Binder design against the RecX regulatory protein, one variant at a time

The target is the regulatory protein RecX from Cytophagales, possibly a single domain of it, and the binder is a minibinder of 89 residues.

Target sequence: MAFQYEEHKPKRLDPKVAKLKAADFCAYQERSQQEVRDKLYGYGLHHDEVEEILSDLITDNYINEERFAKAYVGGKFRIKGWGKRKILQGLKQHRISDYCMKKGFMEIDPDDYYATLMRHAEKKLPTIKAENQYTVRGKLTQHLVMKGFEGDLIRDVIEELLNSTAP

Starting binder sequence: MSRRERRKKRLRELITEVEDIEDKVWMIYNNITMILNDMIEIVARSGYGEENFEIIQKLLKIKEIVKIIYNILDFILKEIIEILERLKK

Folding the sequences together gives this model.
């Protein structure tokens, strides 16, 4: 008679009602599977019910990982100026597949990416207190790594920046 | 360097320090959220008893609170940067 104890708690939503609410949640804006999963668990659904509803919503095109990944990558790069490594960390939070991550990153124009990295470096350089160029390079590199940029590009940008502005 | 130039330099330094804090705040938020995601999945897969239901609801509430705290901190840091930019002018 274990079913008696479950009836004394705030009741879970009927799965059909939960699916309709989740569809509305998706219609409002692009959602990852993880965001919808959270909603469905919040409605009190069990793991198997959650996965079935997610499958239905994907089939009905309410959820699309590629659309979400493209929107996420584009937004974080364009608005926040994040490097790909930092954007990747955020995509992992949403459990986005490697395939969809790659599709999302293809939306970033390589020239825009390099220019953004250069702007980060240009903004940071004059704030660095250092007695020699070796320390300047180290501090600048650390900053750009934290912004999520890749080591090879960082080296290229720093060489270009310091050689063009060398005293 | 003039007194005005020293002031502008210090303000630029403060702006980048706050931006560094912004980055760290996001990293903490992201890492905590990933842990909470894993905990929810572990409990959800382990059974459907009353205790597990209560644990899942509590973890979801904590996740919501973490997101609210992040949004508040992000807002505050952006406001501080805006003020610093105005003072730098």
């Amino acid at each position: 008679m274990a079913f008696q104890y479950e009836e004394h708690k705030p009741k879970r939503l009927d799965p059909k009602v939960a699916k309709l609410k989740a569809a509305d949640f998706c219609a409002y804006q692009e959602r990852s599977q993880q965001e919808v999963r959270d909603k469905l668990y919040g409605y009190g659904l069990h793991h198997d019910e959650v996965e079935e509803i997610l499958s239905d919503l994907i089939t009905d095109n309410y959820i699309n990982e590629e659309r979400f990944a493209k929107a996420y990558v584009g937004g974080k790069f364009r608005i926040k100026g994040w490097g790909k490594r930092k954007i990747l960390q955020g995509l992992k939070q949403h459990r986005i597949s490697d395939y969809c991550m790659k599709k999302g990153f293809m939306e970033i124009d390589p020239d825009d990416y390099y220019a953004t990295l250069m702007r980060h470096a240009e903004k940071k350089l004059p704030t660095i207190k250092a007695e020699n160029q070796y320390t300047v390079r180290g501090k600048l590199t650390q900053h750009l790594v934290m912004k999520g940029f890749e080591g090879d590009l960082i080296r290229d940008v720093i060489e270009e920046l310091l050689n063009s502005t060398a005293p | 360097m003039s007194r005005r130039e020293r002031r502008k330099k210090r303000l630029r330094e403060l702006i980048t320090e706050v931006e560094d804090i912004e980055d760290k705040v996001w990293m903490i938020y992201n890492n905590i959220t990933m842990i909470l995601n894993d905990m929810i999945e572990i409990v959800a897969r382990s059974g459907y008893g009353e205790e597990n239901f209560e644990i899942i609801q509590k973890l979801l509430k904590i996740k919501e609170i973490v997101k609210i705290i992040y949004n508040i901190l992000d807002f505050i840091l952006k406001e501080i940067i805006e003020i610093l930019e105005r003072l730098k002018k």

Every structure and every binding effect described here is computed; nothing has been measured.

Computed for G49E/Q57T/L60N: essentially unaltered binding to the target, so the starting design remains the incumbent. Position 49 lies in the loop between the binder's two helices and has no lasting contact with the target either way. On helix 2, the Q57 side chain hydrogen-bonds to the backbone of the target's Y41, while T57 rests against the target's P10 instead. L60 lies against the target's D38 and Y41; N60 keeps Y41 and hydrogen-bonds to the backbone of D38. One plausible reading is that these exchanges roughly cancel, with a polar contact lost at one position and another gained nearby.

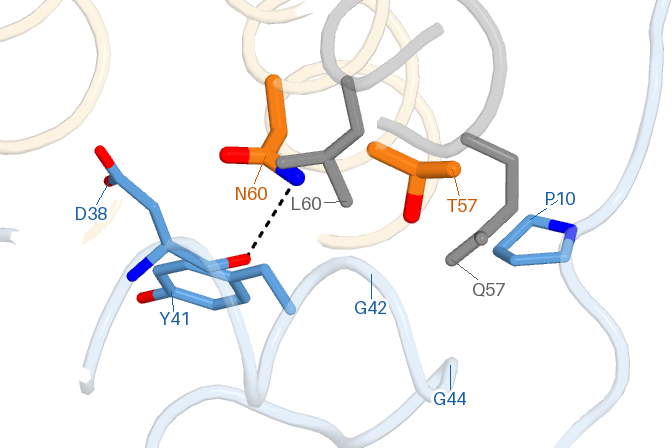
Close-up of Q57T and L60N with the target's P10, D38, Y41, G42 and G44; the old side chains are gray, the new ones orange and the target's residues blue. The close-ups each come from a single predicted structure, whose polar contacts are dashed; only those that persist from model to model count as bonds in the text.

With E19R/T33E/D74S, the predicted association of this binder with the target seems to deteriorate badly, and the incumbent stays. In the incumbent, E19 on helix 1 forms a salt bridge with the target's K123, T33 on the same helix lies against the target's Q93, and D74 on helix 2 forms a salt bridge with the target's K80. The model doesn't settle on a dependable placement for this variant, so its new contacts can't be read. The likely trouble is charge: R19 would bring a positive group towards a lysine, and S74 has no charge to offer K80. The three replacements came together, so the blame can't be divided.

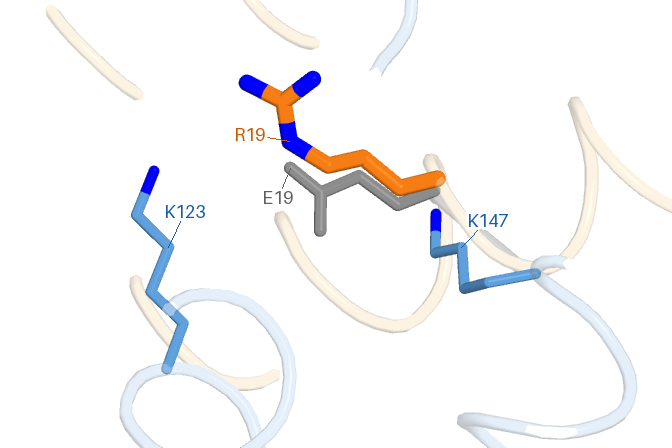
Close-up of E19R with the target's K123 and K147.

Against the target, K9L/K63R makes for a worse binder, according to the prediction, and the incumbent is kept. K9, near the start of helix 1, hydrogen-bonds through its side chain to the backbone of the target's P126. L9 only grazes that proline. On helix 2, K63 and R63 behave alike, each resting against the target's D38 and pairing with its negative charge. The loop's Y48 even gains a hydrogen bond to the target's D48. The loss may therefore trace to position 9, since leucine's side chain can't form a hydrogen bond, though neither replacement was tried alone.

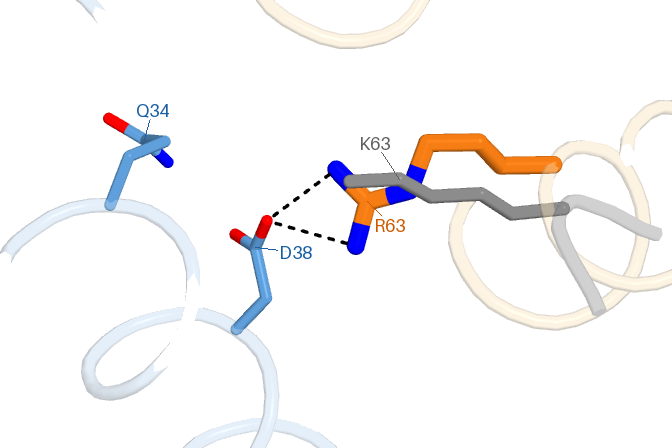
Close-up of K63R with the target's Q34 and D38.

Per the model, E19F/N30H probably impairs recognition of the target, and by a large margin. The incumbent is unchanged. E19 is again the partner of the target's K123, and N30, further along helix 1, hydrogen-bonds to the target's Q93. As with the other variant altered at position 19, the predicted placement is too uncertain for new contacts to be trusted. Phenylalanine carries no charge, so it can't replace the salt bridge, which may be part of the problem. What H30 contributes remains open.

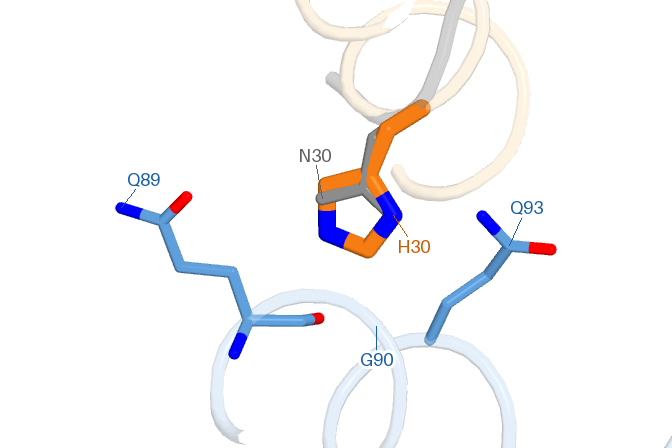
Close-up of N30H, with the variant laid onto the earlier design's pose, and the target's Q89, G90 and Q93.

Introduced into the binder, D20N/Q57L/L60R gives a predicted affinity that is compromised, and the incumbent holds its place. D20 on helix 1 has a salt bridge with the target's K124 and a hydrogen bond to the target's H143. N20 keeps the hydrogen bond and touches the target's M146, but the salt bridge is gone. On helix 2, L57 rests against the target's P10 rather than bonding to Y41's backbone, and R60 keeps Y41 but leaves D38. The binder's I40 and A44 also lose their contact with Y41. Asparagine is neutral, so the missing charge opposite K124 is a reasonable suspect, but not an isolated one.

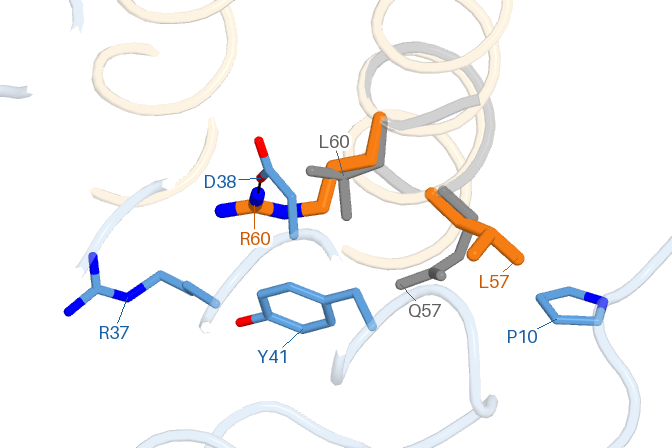
Close-up of Q57L and L60R, with the old binder laid onto the new pose, and the target's P10, R37, D38 and Y41.

Note: E50V/F53K is expected to leave the complex with the target about as strong as before, so the incumbent doesn't change. Position 50, at the start of helix 2, makes no lasting contact with either residue. F53 lies against the target's G44, whereas K53 ends up near the target's R12, positive beside positive. That alone would suggest a penalty, yet none is predicted. A new hydrogen bond between the binder's Y48 and the target's D48 may compensate, but the contacts don't settle the matter.

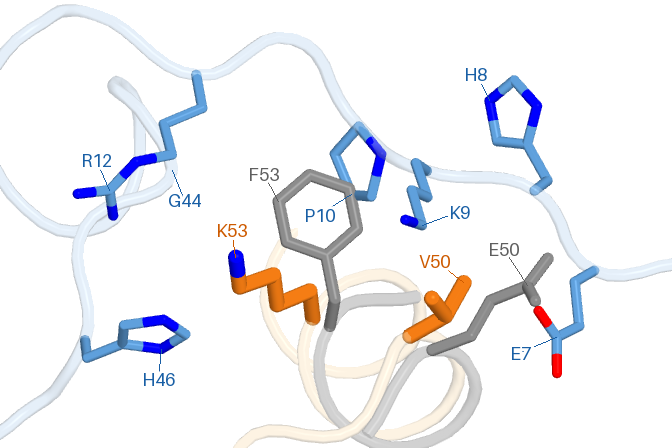
Close-up of E50V and F53K with the target's E7, H8, K9, P10, R12, G44 and H46.

Computed for M34I/Y70D: tighter binding to the target, so this variant becomes the incumbent. M34 on helix 1 rests against the target's Q93, and I34 reaches both Q93 and K92. Y70 on helix 2 only skims the target's K80, and D70 makes no lasting contact. Elsewhere, the side chain of the binder's N30 adds a hydrogen bond to the backbone of the target's Q89, E41 gains one to the target's Y41, and Y48 gains one to the target's D48. The broader nonpolar contact at position 34 may help, but the separate contributions are unknown.

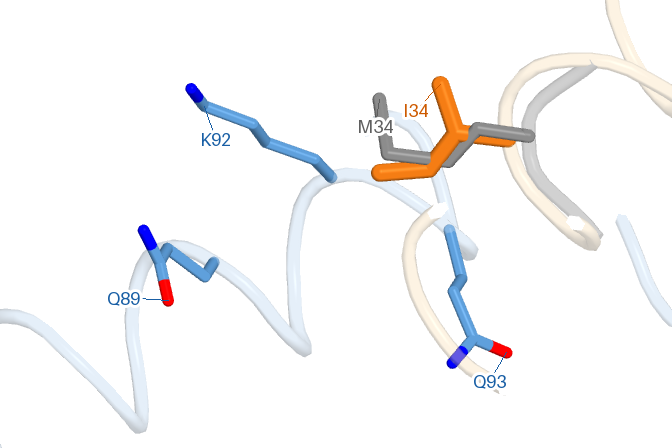
Close-up of M34I with the target's Q89, K92 and Q93.

With W26F/M27Y, the association of this binder with the target seems to improve, again as a prediction, and the variant is carried forward. Both positions are on helix 1. W26 lies against the target's W82, K86, Q89 and G90, and the smaller F26 keeps all four. M27 has no lasting contact, while Y27 lies against the target's K86, Q89 and M146 and hydrogen-bonds to the backbone of M146. Tyrosine combines an aromatic ring with a polar hydroxyl, which probably suits this mixed patch. Most of the new contact is at position 27, although the two replacements weren't separated.

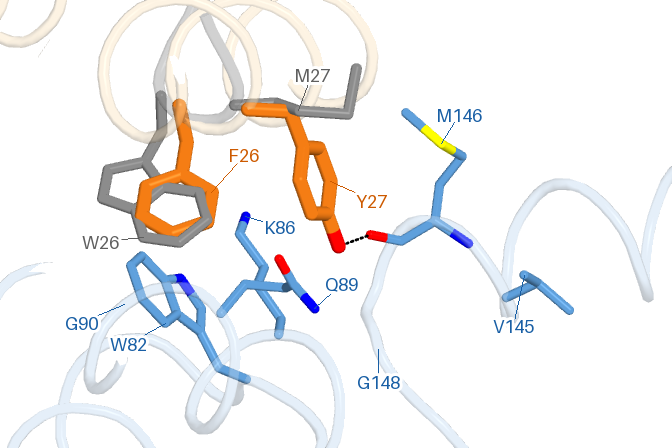
Close-up of W26F and M27Y with the target's W82, K86, Q89, G90, V145, M146 and G148.

Against the target, E19K/E41D/A44S makes for a binder predicted to be worse, and the incumbent stays. E19 pairs with the target's K123, but K19 merely brushes the target's K147. Further along helix 1, E41 hydrogen-bonds to the target's H47 and sits near the target's like-charged E51; D41 instead forms a salt bridge with the target's R95. A44 rests against the target's Y41, and S44 against H47. The binder's E54 also gains a salt bridge with the target's K9. Since positions 41 and 54 pick up favorable pairings, the reversed charge at 19, facing a lysine-rich surface, is the likeliest cost.

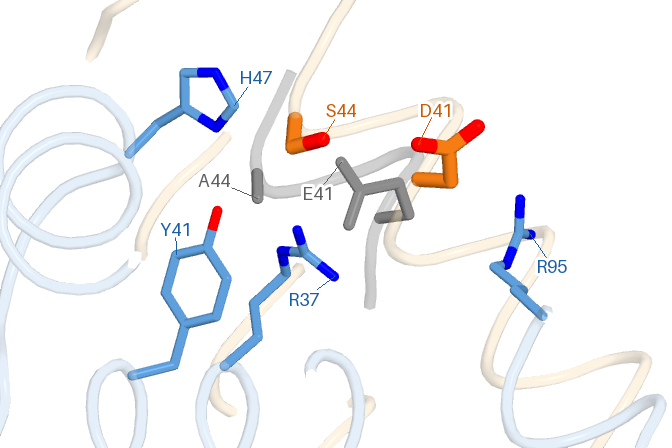
Close-up of E41D and A44S with the target's R37, Y41, H47 and R95.

Per the model, T16S/D70Y/K78E probably enhances recognition of the target, and this variant becomes the incumbent. On helix 1, T16 rests against the target's K123 and K124, whereas S16 hydrogen-bonds to K124 and touches the target's T127. On helix 2, position 70 returns to the tyrosine of the starting design and only grazes the target's W82, while E78 lightly meets the target's K80. The binder's Y29 gains a hydrogen bond to the target's Q93, though F26 gives up its contacts with Q89 and G90. Swapping a positive for a negative residue near K80 could help, but the gain belongs to the set.

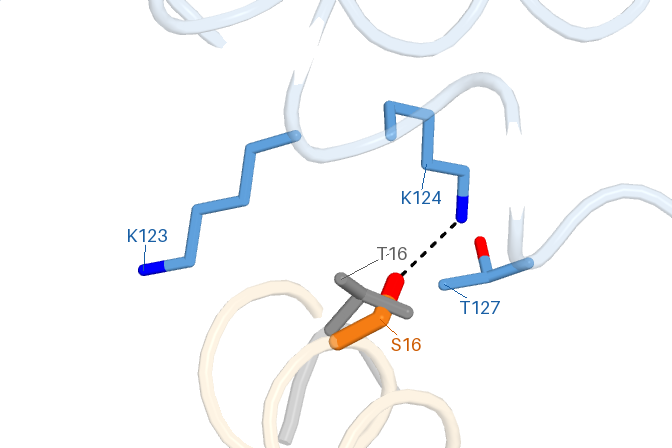
Close-up of T16S with the target's K123, K124 and T127.

Introduced into the binder, Y27M/N30D/I34M gives an affinity that is severely compromised in the prediction, so the incumbent is retained. Here positions 27 and 34 go back to their starting residues. Y27's contacts with the target's K86, Q89 and M146 all disappear, including the hydrogen bond to M146's backbone. D30 keeps its bond to the target's Q93 but loses the one to Q89's backbone. M34 still lies against the target's K92 and Q93, so the contacts show little harm there. The lost aromatic and polar contact at 27 probably matters, perhaps along with the change at 30.

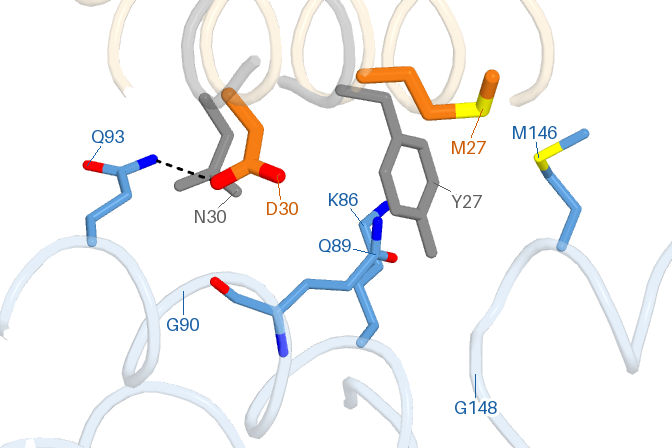
Close-up of Y27M and N30D with the target's K86, Q89, G90, Q93, M146 and G148.

Note: D23E/Y29H is expected to weaken the complex with the target, and the incumbent remains. D23 on helix 1 forms salt bridges with the target's K86 and K147 and lies against M146 and K147. E23 keeps both salt bridges but leaves M146. Y29 hydrogen-bonds to the target's Q93 and rests against it, while H29 scarcely reaches it. Histidine is smaller than tyrosine, which may explain the thinner contact, though the longer acid at 23 could share the blame.

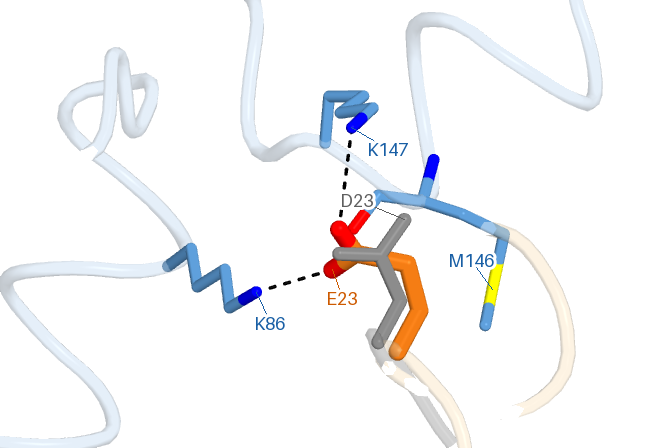
Close-up of D23E with the target's K86, M146 and K147.

Computed for D20Y/F26A: far weaker binding to the target, and the incumbent stays. D20's salt bridge with the target's K124 and its hydrogen bond to H143 both vanish, and Y20 finds no lasting contact in their place. F26 lies against the target's W82 and K86, but A26 touches only W82. The neighboring Y27 also loses its contacts with K86 and M146. Alanine is much too small to fill a phenylalanine's space, which may unsettle this patch, while the lost charge at 20 offers a second explanation.

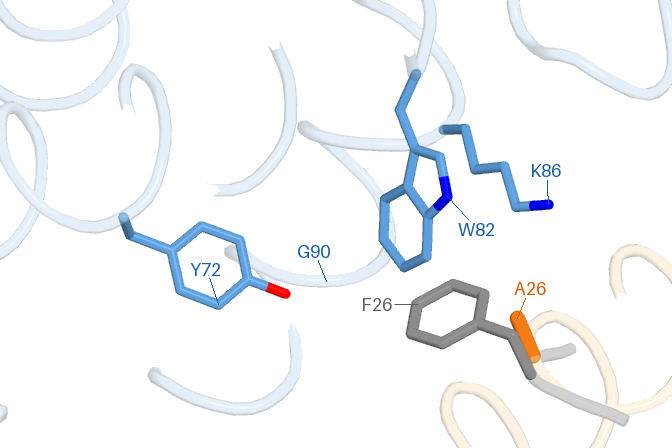
Close-up of F26A with the target's Y72, W82, K86 and G90.

With Y48E/E50Q, the predicted association of this binder with the target seems to hold at about the same level, so there is no change of incumbent. In the loop, Y48 rests against the target's H46 and hydrogen-bonds to the target's D48. E48 keeps H46 but places a negative charge near that aspartate. Q50, at the start of helix 2, now rests against the target's K9, which E50 doesn't steadily touch. That new contact may offset the poorer one at 48, but the contacts don't prove it.

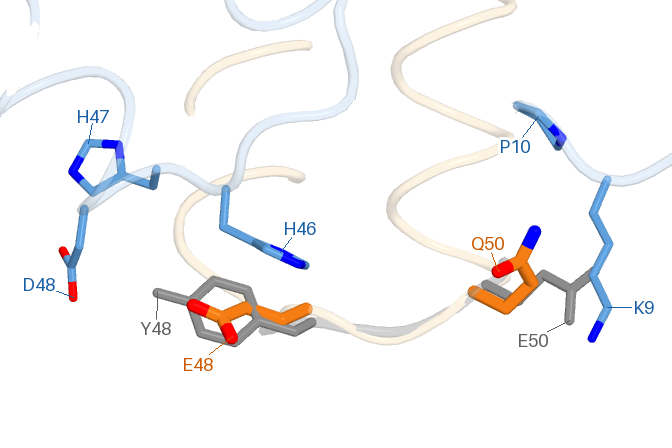
Close-up of Y48E and E50Q with the target's K9, P10, H46, H47 and D48.

Against the target, F26W/Y27D/N30D makes for a much worse binder in the model's estimate, and the incumbent stands. W26, the starting residue, keeps the target's W82 and K86 and regains G90. D27, however, only grazes the target's Q89 and M146 and loses the hydrogen bond to M146's backbone. D30 keeps Q93 but not the bond to Q89's backbone, and I34 loses the target's K92. Aspartate is small and has no aromatic ring, so it probably can't cover what Y27 covers. The contacts give no sign that W26 is at fault.

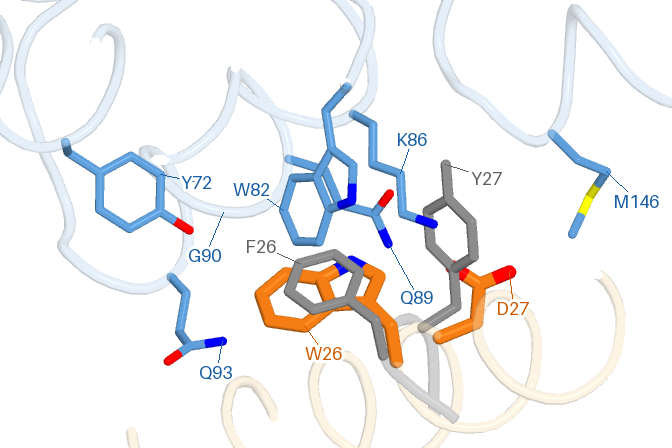
Close-up of F26W and Y27D with the target's Y72, W82, K86, Q89, G90, Q93 and M146.

Per the model, F26E/Y27M/N30Q probably impairs recognition of the target, and severely, leaving the incumbent in place. E26 still touches the target's W82 and K86. M27 keeps only M146, without the hydrogen bond to its backbone. Q30 rests against Q89 but loses both of N30's hydrogen bonds, to Q93 and to Q89's backbone, while the binder's N31 gains one to Q89. Losing the aromatic rings at 26 and 27 together is a plausible cause, with the longer side chain at 30 possibly adding to it.

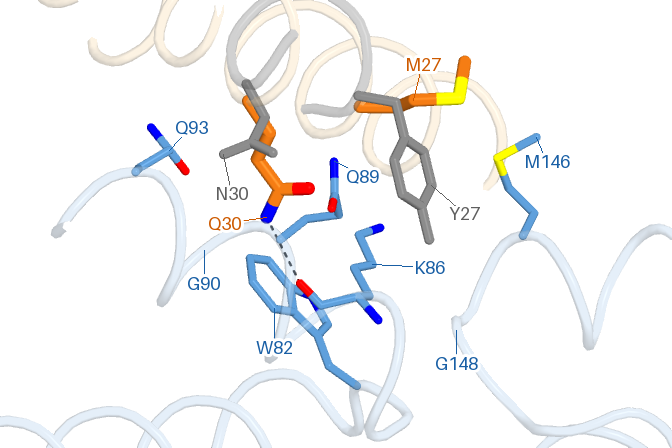
Close-up of Y27M and N30Q with the target's W82, K86, Q89, G90, Q93, M146 and G148.

The overall best is therefore the T16S/D70Y/K78E variant, built on the two earlier gains. It differs from the starting design by T16S, W26F, M27Y, M34I and K78E, and it is predicted to bind far better.

Final binder sequence: MSRRERRKKRLRELISEVEDIEDKVFYIYNNITIILNDMIEIVARSGYGEENFEIIQKLLKIKEIVKIIYNILDFILEEIIEILERLKK

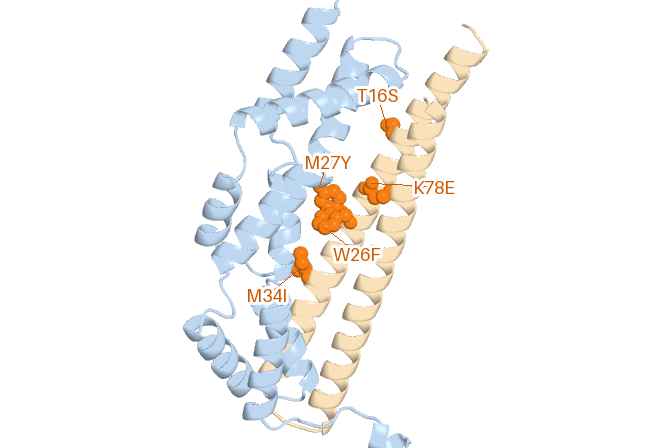
The whole final complex, with the target in pale blue, the binder in pale orange and the side chains that differ from the start as orange spheres.

What this target wants, as far as the predictions go, is a helix 1 that matches its lysines with acids and its mixed central patch with aromatic and polar side chains. E19, D20 and D23 face the target's K123, K124, K86 and K147. Every variant altered at one of these positions is predicted to be worse, so the predictions favor keeping the acids and avoiding neutral or positive replacements at 19 and 20. Even the acid-for-acid change at 23 falls in a losing pair, although its salt bridges survive.

In the middle of helix 1, the predictions favor an aromatic residue at 26 beside the target's W82 and K86, and tyrosine at 27, where it also reaches M146. Methionine or aspartate at 27 appears only in variants that fare far worse. Asparagine at 30 looks equally worth keeping: histidine, aspartate and glutamine all appear in strongly losing sets. Isoleucine at 34 accompanies a gain, but its own share is unproven, as is that of serine at 16.

The loop and the start of helix 2 seem more forgiving. Changes at 48, 49, 50 and 53 leave predicted binding about level, and so does one pair of polar replacements at 57 and 60. On the rest of helix 2, a positive residue at 63 suits the target's D38, and an acid at 74 suits K80. Since every variant combined replacements, these are preferences to test one at a time, not settled rules.